# Substitutions in a minibinder against a phage tail assembly protein

The target is a phage tail assembly protein.

Target sequence: MNKYLPINIVLQVAKEFDGKELTQLTMRPPTTNDVILSQHHATRVLADGSSHMNEAEAEMHLFAALTGTTREFIGQLEYYDYTQLGKGYDCFLLPLPQYAARCALLFPDSAMESHSPSSEASASESSATGLTTAES

Starting minibinder sequence: GLERLSPKQQIYYGEEAYIFYIKGMRREGLPPDEAEAQEFVREVVEAVAEAADPGIPDDDPAYQRRLRRAFRQAAQAAFRRVLRRRQ

A model of the two together, with the target as the first chain:
């Protein structure tokens, strides 16, 4: 069965969280609620009564939720490690065939760790990818 | 045409365009549409291909920067067109 699976992201610089040294983070697939709640956390009411959503803050709250950490912890990551979380998140935004291919390319250790004897539906080669352009 | 980009580059920029579209629709609070997404992807990848040069190795750093800049400019312009059509 094809589905989105958690992605393991190895940190170049280990960081302490809750008294434990973390050398990797596991990012679960986002739900619609994860995205909406992160936007709420990053929204401010301005002096004129309008709302402003800080996209960088929303992203940090989202990554915190998906990795089971806090926004403060995410903000302490080395920037390179933060960008790797972004690459993991981007995989989840692709349709399943492209998600599977990009995840295997960028996070091969995560794909090996999810190696299970249960049958995994192979991606249908007959399904058109969203990336195909017609050549005349 | 698209052949100015290597097959790996076509896949890469197509996926980047799709991600850009989804993030943009999320930011705007608009429901994504698959047909619209595919047209957006096609427009952006074609624009990146116009900046491509098959005579330059794919791993040349200046060439990579050139293509990423073309991508960003094309994606931003194409997304503004999406928003205008939705209004």
């Amino acid at each position: 069965m094809n589905k989105y699976l958690p992605i393991n992201i190895v940190l170049q610089v280990a960081k302490e969280f809750d008294g434990k040294e973390l050398t990797q983070l596991t990012m679960r697939p986002p739900t619609t609620n994860d995205v909406i709640l992160s936007q709420h956390h990053a929204t401010r009411v301005l002096a004129d009564g309008s709302s402003h959503m800080n996209e960088a803050e929303a992203e940090m709250h989202l990554f915190a939720a998906l990795t089971g950490t806090t926004r403060e912890f995410i903000g302490q990551l080395e920037y390179y490690d933060y960008t790797q979380l972004g690459k993991g998140y981007d995989c989840f935004l692709l349709p399943l065939p492209q998600y599977a291919a990009r995840c295997a390319l960028l996070f091969p250790d995560s794909a090996m760790e999810s190696h299970s004897p249960s049958s995994e539906a192979s991606a249908s080669e007959s399904s058109a990818t969203g990336l195909t352009t017609a050549e005349s | 045409g698209l052949e100015r980009l290597s097959p790996k580059q076509q896949i890469y920029y197509g996926e980047e365009a799709y991600i850009f579209y989804i993030k943009g629709m999320r930011r705007e609070g608009l429901p994504p549409d698959e047909a619209e997404a595919q047209e957006f992807v096609r427009e952006v990848v074609e624009a990146v291909a116009e900046a491509a040069d098959p005579g330059i190795p794919d791993d040349d750093p200046a060439y990579q920067r050139r293509l990423r800049r073309a991508f960003r400019q094309a994606a931003q312009a194409a997304f503004r067109r999406v928003l205008r059509r939705r209004q």

All structures and binding outcomes described here are computed, and none has been measured.

(1) E3D shortens the binder's Glu3, a loop residue with no consistent target contact. The predicted effect on binding is neutral, and the starting design is retained. The pose shifts, but Asp3 is equally uninvolved, which probably explains the tolerance.

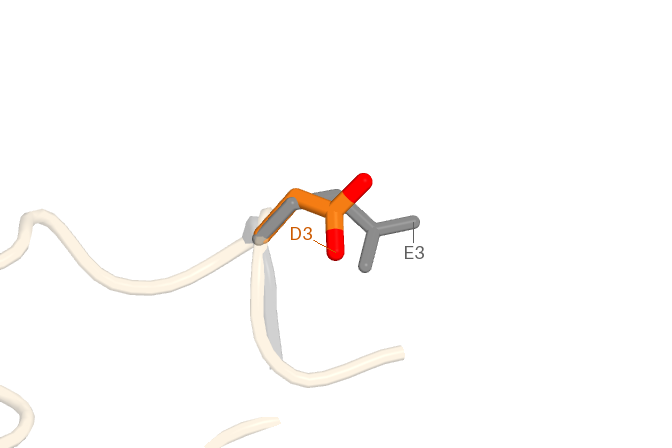
E3D, with the old side chain gray and the new one orange; target residues, blue in other close-ups, are too distant to appear. Only one of the repeated predictions is pictured each time, with dashes for its possible hydrogen bonds; the description keeps to bonds found in a majority of the models.

(2) I19V trims the binder's Ile19, which lies in helix 1 against target Asp90, Leu93 and Leu94. As a result, predicted affinity decreases. Val19 reaches the same residues in a shifted pose, but with one carbon fewer it probably covers the leucines less fully.

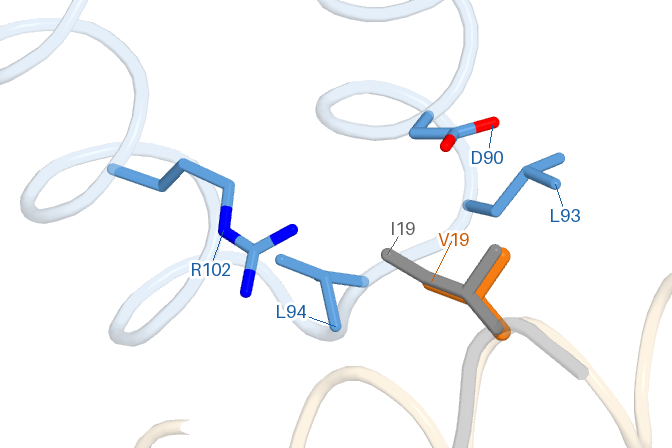
I19V beside target Asp90, Leu93, Leu94 and Arg102.

(3) Y18R replaces Tyr18, a helix 1 residue resting on target Leu94 and Pro95. Upon this substitution, the complex is expected to form far less readily. Arg18 keeps both neighbours, but the binder moves and its Glu15 loses packing against target Arg102. A flexible, charged side chain appears to suit this nonpolar patch poorly.

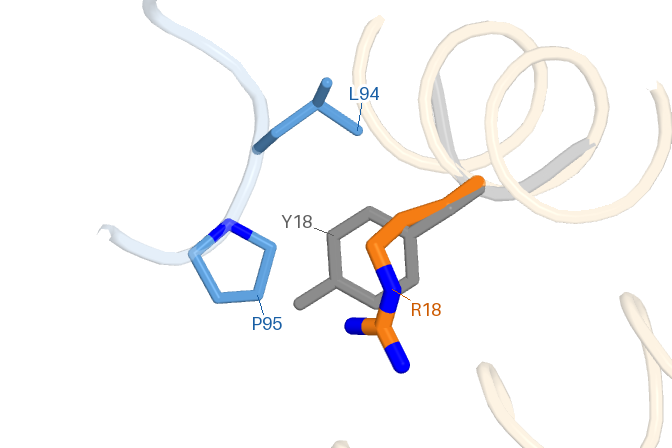
Y18R beside target Leu94 and Pro95.

(4) Y18I puts a branched aliphatic residue in place of the same tyrosine over target Leu94 and Pro95. Relative to the best design so far, this variant is predicted to bind worse. Ile18 meets both residues in an altered pose, suggesting that hydrophobicity alone does not replace the broad aromatic ring.

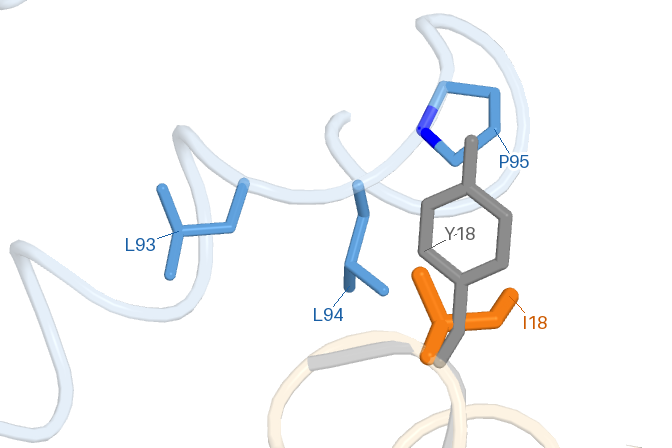
Y18I beside target Leu93, Leu94 and Pro95.

(5) I11F enlarges Ile11 in helix 1, which has no stable contact with the target. There is reason to expect much weaker binding. The pose changes, yet Phe11 also stays clear of the target, so the contacts do not explain the loss.

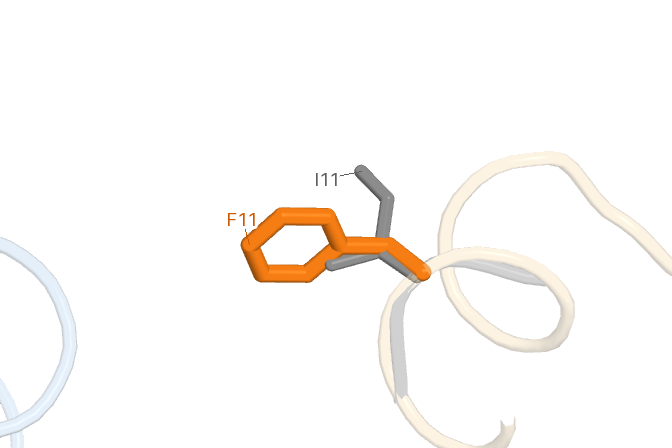
I11F, with no target residue near enough to be shown.

(6) E15N+I19H alters two helix 1 residues. Glu15 lies against target Leu94 and forms a salt bridge with Arg102, while Ile19 touches target Asp90, Leu93 and Leu94. The computed binding outlook is strongly negative, and the variant cannot be placed reliably on the target. A polar histidine may be unfavorable beside the leucines, but the two effects cannot be separated.

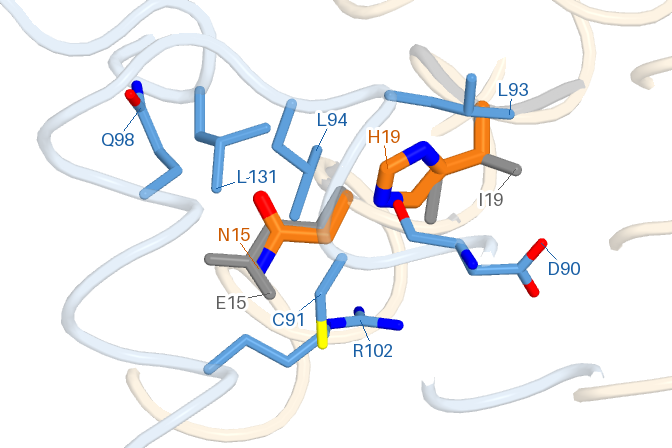
E15N+I19H overlaid on the earlier pose, near target Asp90, Leu93, Leu94 and Arg102.

(7) L2Y+K23Y changes the binder's Leu2, a loop residue outside the interface, and Lys23 in helix 1, which pairs with target Asp90 and leans on Tyr89 and Leu93. Predicted affinity falls sharply, and no dependable binding mode emerges. Loss of the salt bridge is a plausible cause, although L2Y may contribute.

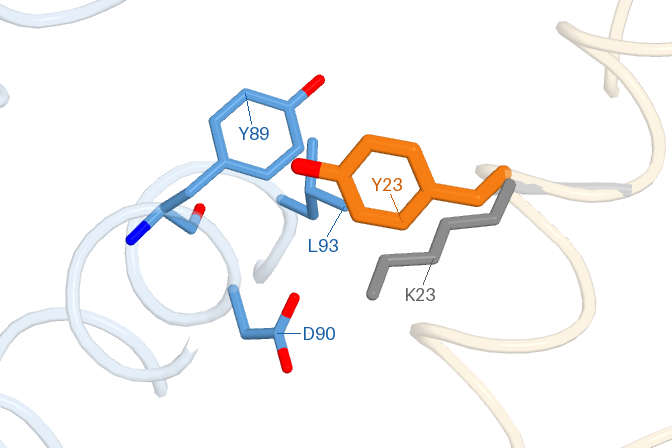
K23Y overlaid on the earlier pose, near target Tyr89, Asp90 and Leu93.

(8) E15Y exchanges the binder's Glu15, which contacts target Leu94 and Arg102, for tyrosine. The complex is predicted to form far less readily, and its geometry is uncertain. Tyrosine presumably gives up the salt bridge without making compensating interactions.

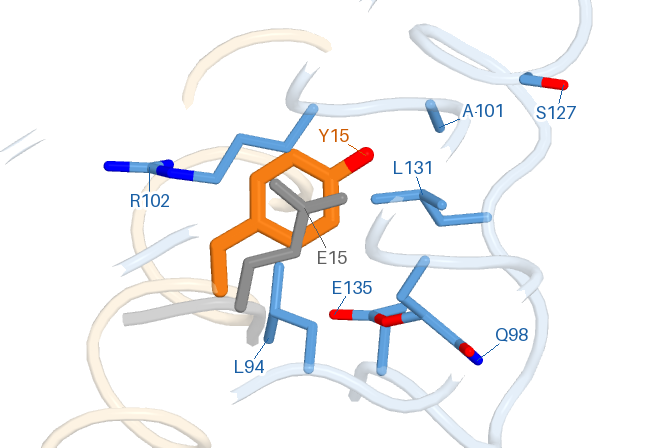
E15Y among target residues including Leu94, Gln98, Ala101 and Arg102.

(9) E15R reverses the charge of the same glutamate, a salt-bridge partner of target Arg102. Relative to the best design so far, modelled binding is much worse. No reliable pose is found, though repulsion between the two arginines is a reasonable explanation.

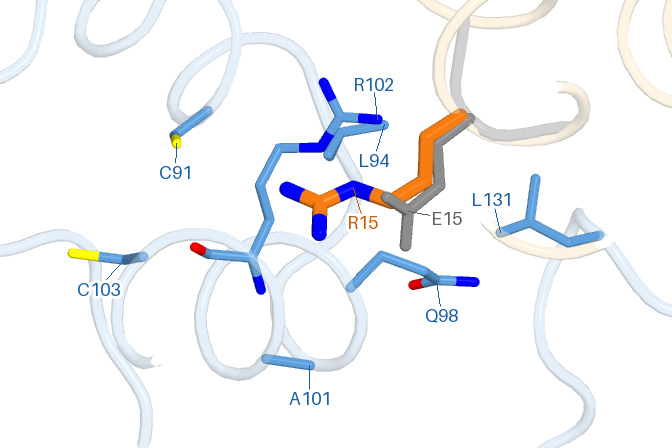
E15R overlaid on the earlier pose, near target Leu94, Gln98, Ala101 and Arg102.

(10) E16D+Y18I shortens Glu16 in helix 1, also paired with target Arg102, and replaces the tyrosine on target Leu94 and Pro95. Binding is expected to be far weaker. Asp16 keeps the salt bridge in a shifted pose, but Ile18 touches only target Leu94, and the binder's Ile19 loses target Leu93. The decline exceeds that of Y18I alone, so the shorter acid may add a penalty by pulling the helix out of position.

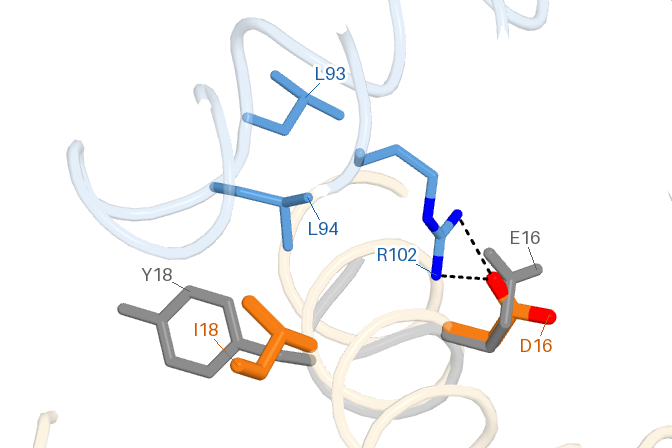
E16D+Y18I beside target Leu93, Leu94 and Arg102.

(11) Q38A+R42K changes Gln38 and Arg42 in helix 2, neither of which consistently touches the target. The pair is predicted to leave binding about unchanged, and the starting design remains the best design so far. The pose shifts, but both new residues stay outside the interface, where their chemistry probably matters little.

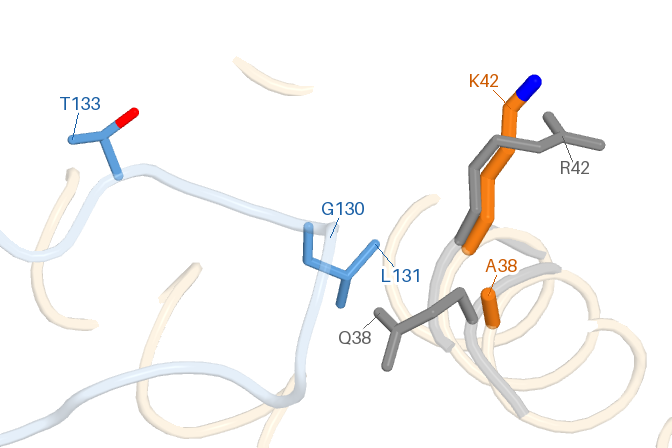
Q38A+R42K with target Gly130, Leu131 and Thr133.

(12) E15W places tryptophan at binder position 15, where glutamate contacts target Leu94 and Arg102. The predicted outlook is positive, and the substitution is carried forward. Trp15 lies against target Leu94, Gln98, Ala101, Arg102 and Leu105, and the new pose brings the binder's Tyr12 onto target Leu131. This wider packing appears to outweigh the lost salt bridge. Given the result with tyrosine, aromatic character alone seems insufficient.

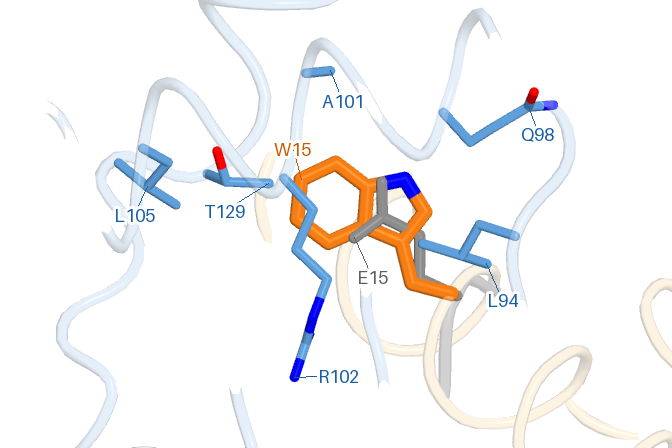
E15W beside target Leu94, Gln98, Ala101, Arg102 and Leu105.

(13) E16W places tryptophan at the adjacent binder position, where Glu16 pairs with target Arg102. As a result, computed affinity drops steeply, and the binder has no well-defined placement. With Glu15 already replaced, the substitution probably deprives target Arg102 of its remaining acidic partner on the binder, and the bulk may also be hard to accommodate.

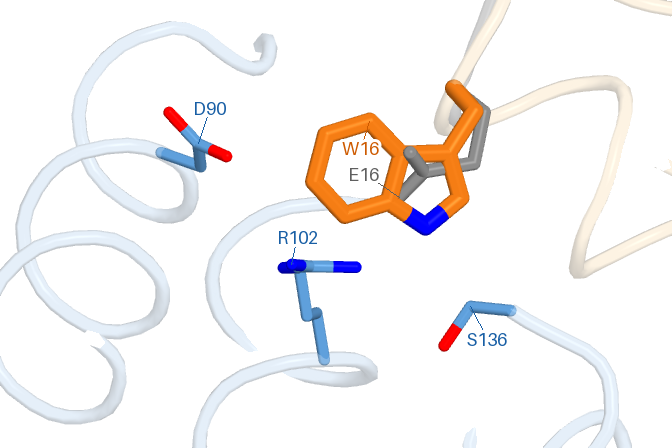
E16W overlaid on the earlier pose, near target Asp90, Arg102 and Ser136.

(14) R26F+Q64H replaces Arg26 in helix 1, which touches target Val35 and hydrogen-bonds to Tyr89, and Gln64 in helix 3, which has no regular target partner. The complex is expected to form about as readily, and the pair is not retained. Phe26 only grazes target Tyr89 and Leu93, and His64 makes no lasting contact. As the pose shifts, binder Tyr12 leaves target Leu131 and binder Arg27 loses its packing against target Glu55. These peripheral contacts appear dispensable here.

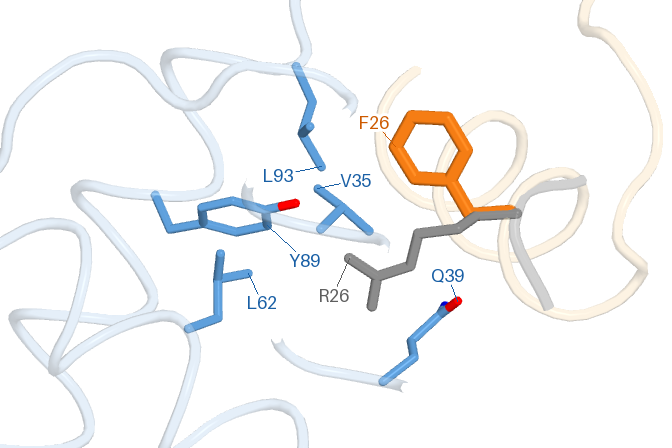
R26F with target Val35, Tyr89 and Leu93 among its neighbours.

(15) Q9L+W15S changes two helix 1 residues: Gln9, which makes no stable target contact, and Trp15, which covers target Leu94, Gln98, Ala101, Arg102 and Leu105. Relative to the best design so far, the variant is predicted to bind better, and both substitutions are carried forward. Leu9 meets target Leu131, while Ser15 touches target Leu94 and hydrogen-bonds to Arg102. In the shifted pose, binder Lys8 reaches target Leu105, and binder Ile11 reaches target Ala101 and Leu105. Binder Ile22, Arg26 and Arg27 lose their packing against target Leu93, Val35 and Glu55, respectively. The small serine may let the start of the helix approach while leucine adds a nonpolar anchor, but neither substitution is tested alone.

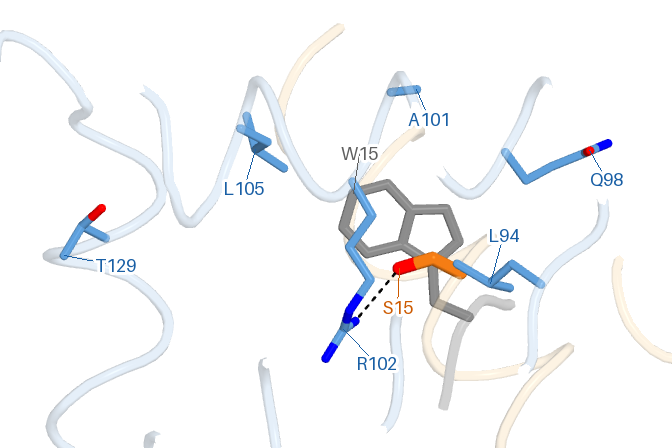
W15S beside target Leu94, Gln98, Ala101, Arg102 and Leu105.

(16) R68H replaces Arg68 in helix 3, which now forms a salt bridge with target Glu135. Against the best design so far, it is predicted to leave binding essentially unchanged, and it is not kept. His68 only brushes target Thr133 and Glu135, suggesting that this salt bridge contributes little.

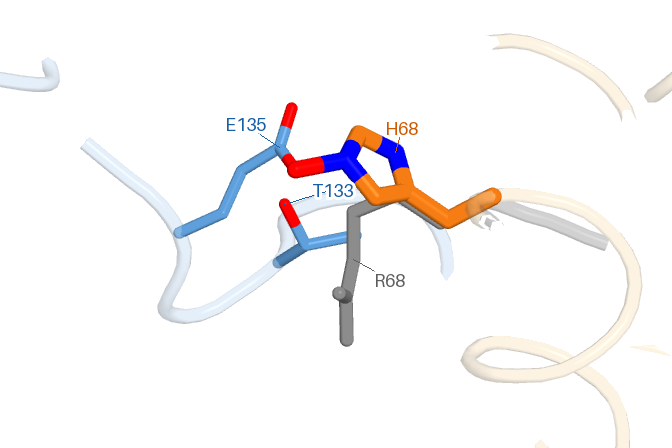
R68H beside target Thr133 and Glu135.

The best design overall is variant 15, which differs from the start by Q9L+E15S. It is predicted to bind far better than the starting design, and its interface is modelled with confidence.

Final sequence: GLERLSPKLQIYYGSEAYIFYIKGMRREGLPPDEAEAQEFVREVVEAVAEAADPGIPDDDPAYQRRLRRAFRQAAQAAFRRVLRRRQ

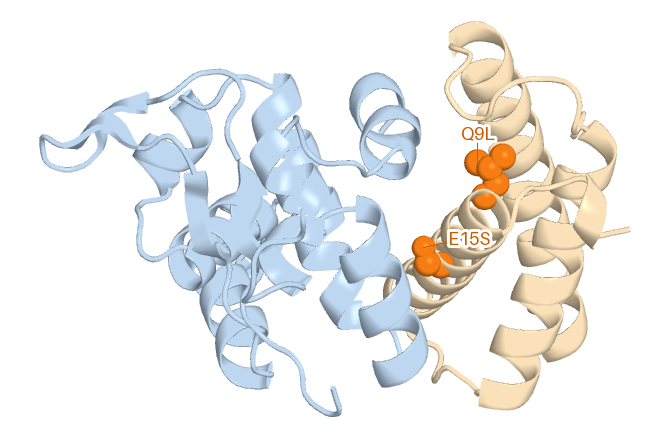
The final complex, with the target pale blue, the binder pale orange and the side chains changed by Q9L+E15S as orange spheres.

The predictions favor a binder whose helix 1 covers the target's nonpolar surface. An aromatic Tyr18 suits target Leu94 and Pro95, and isoleucine is preferred to valine at binder position 19, against target Leu94. Earlier in the helix, binder Lys8, Leu9, Ile11 and Tyr12 extend the packing over target Ala101, Leu105, Leu106, Leu131 and Thr132. Complementary charges accompany this packing, with binder Glu16 facing target Arg102 and binder Lys23 facing target Asp90. Binder position 15 does well with a broadly packing tryptophan, and better with a hydrogen-bonding serine combined with Leu9.

The predictions disfavor arginine or tyrosine at binder position 15, tryptophan at 16, arginine or isoleucine at 18, and phenylalanine at 11. Replacing the binder's Lys23 also looks costly, although it is tested only in a pair. The substitutions tried at binder positions 3, 26, 38, 42, 64 and 68 make little predicted difference.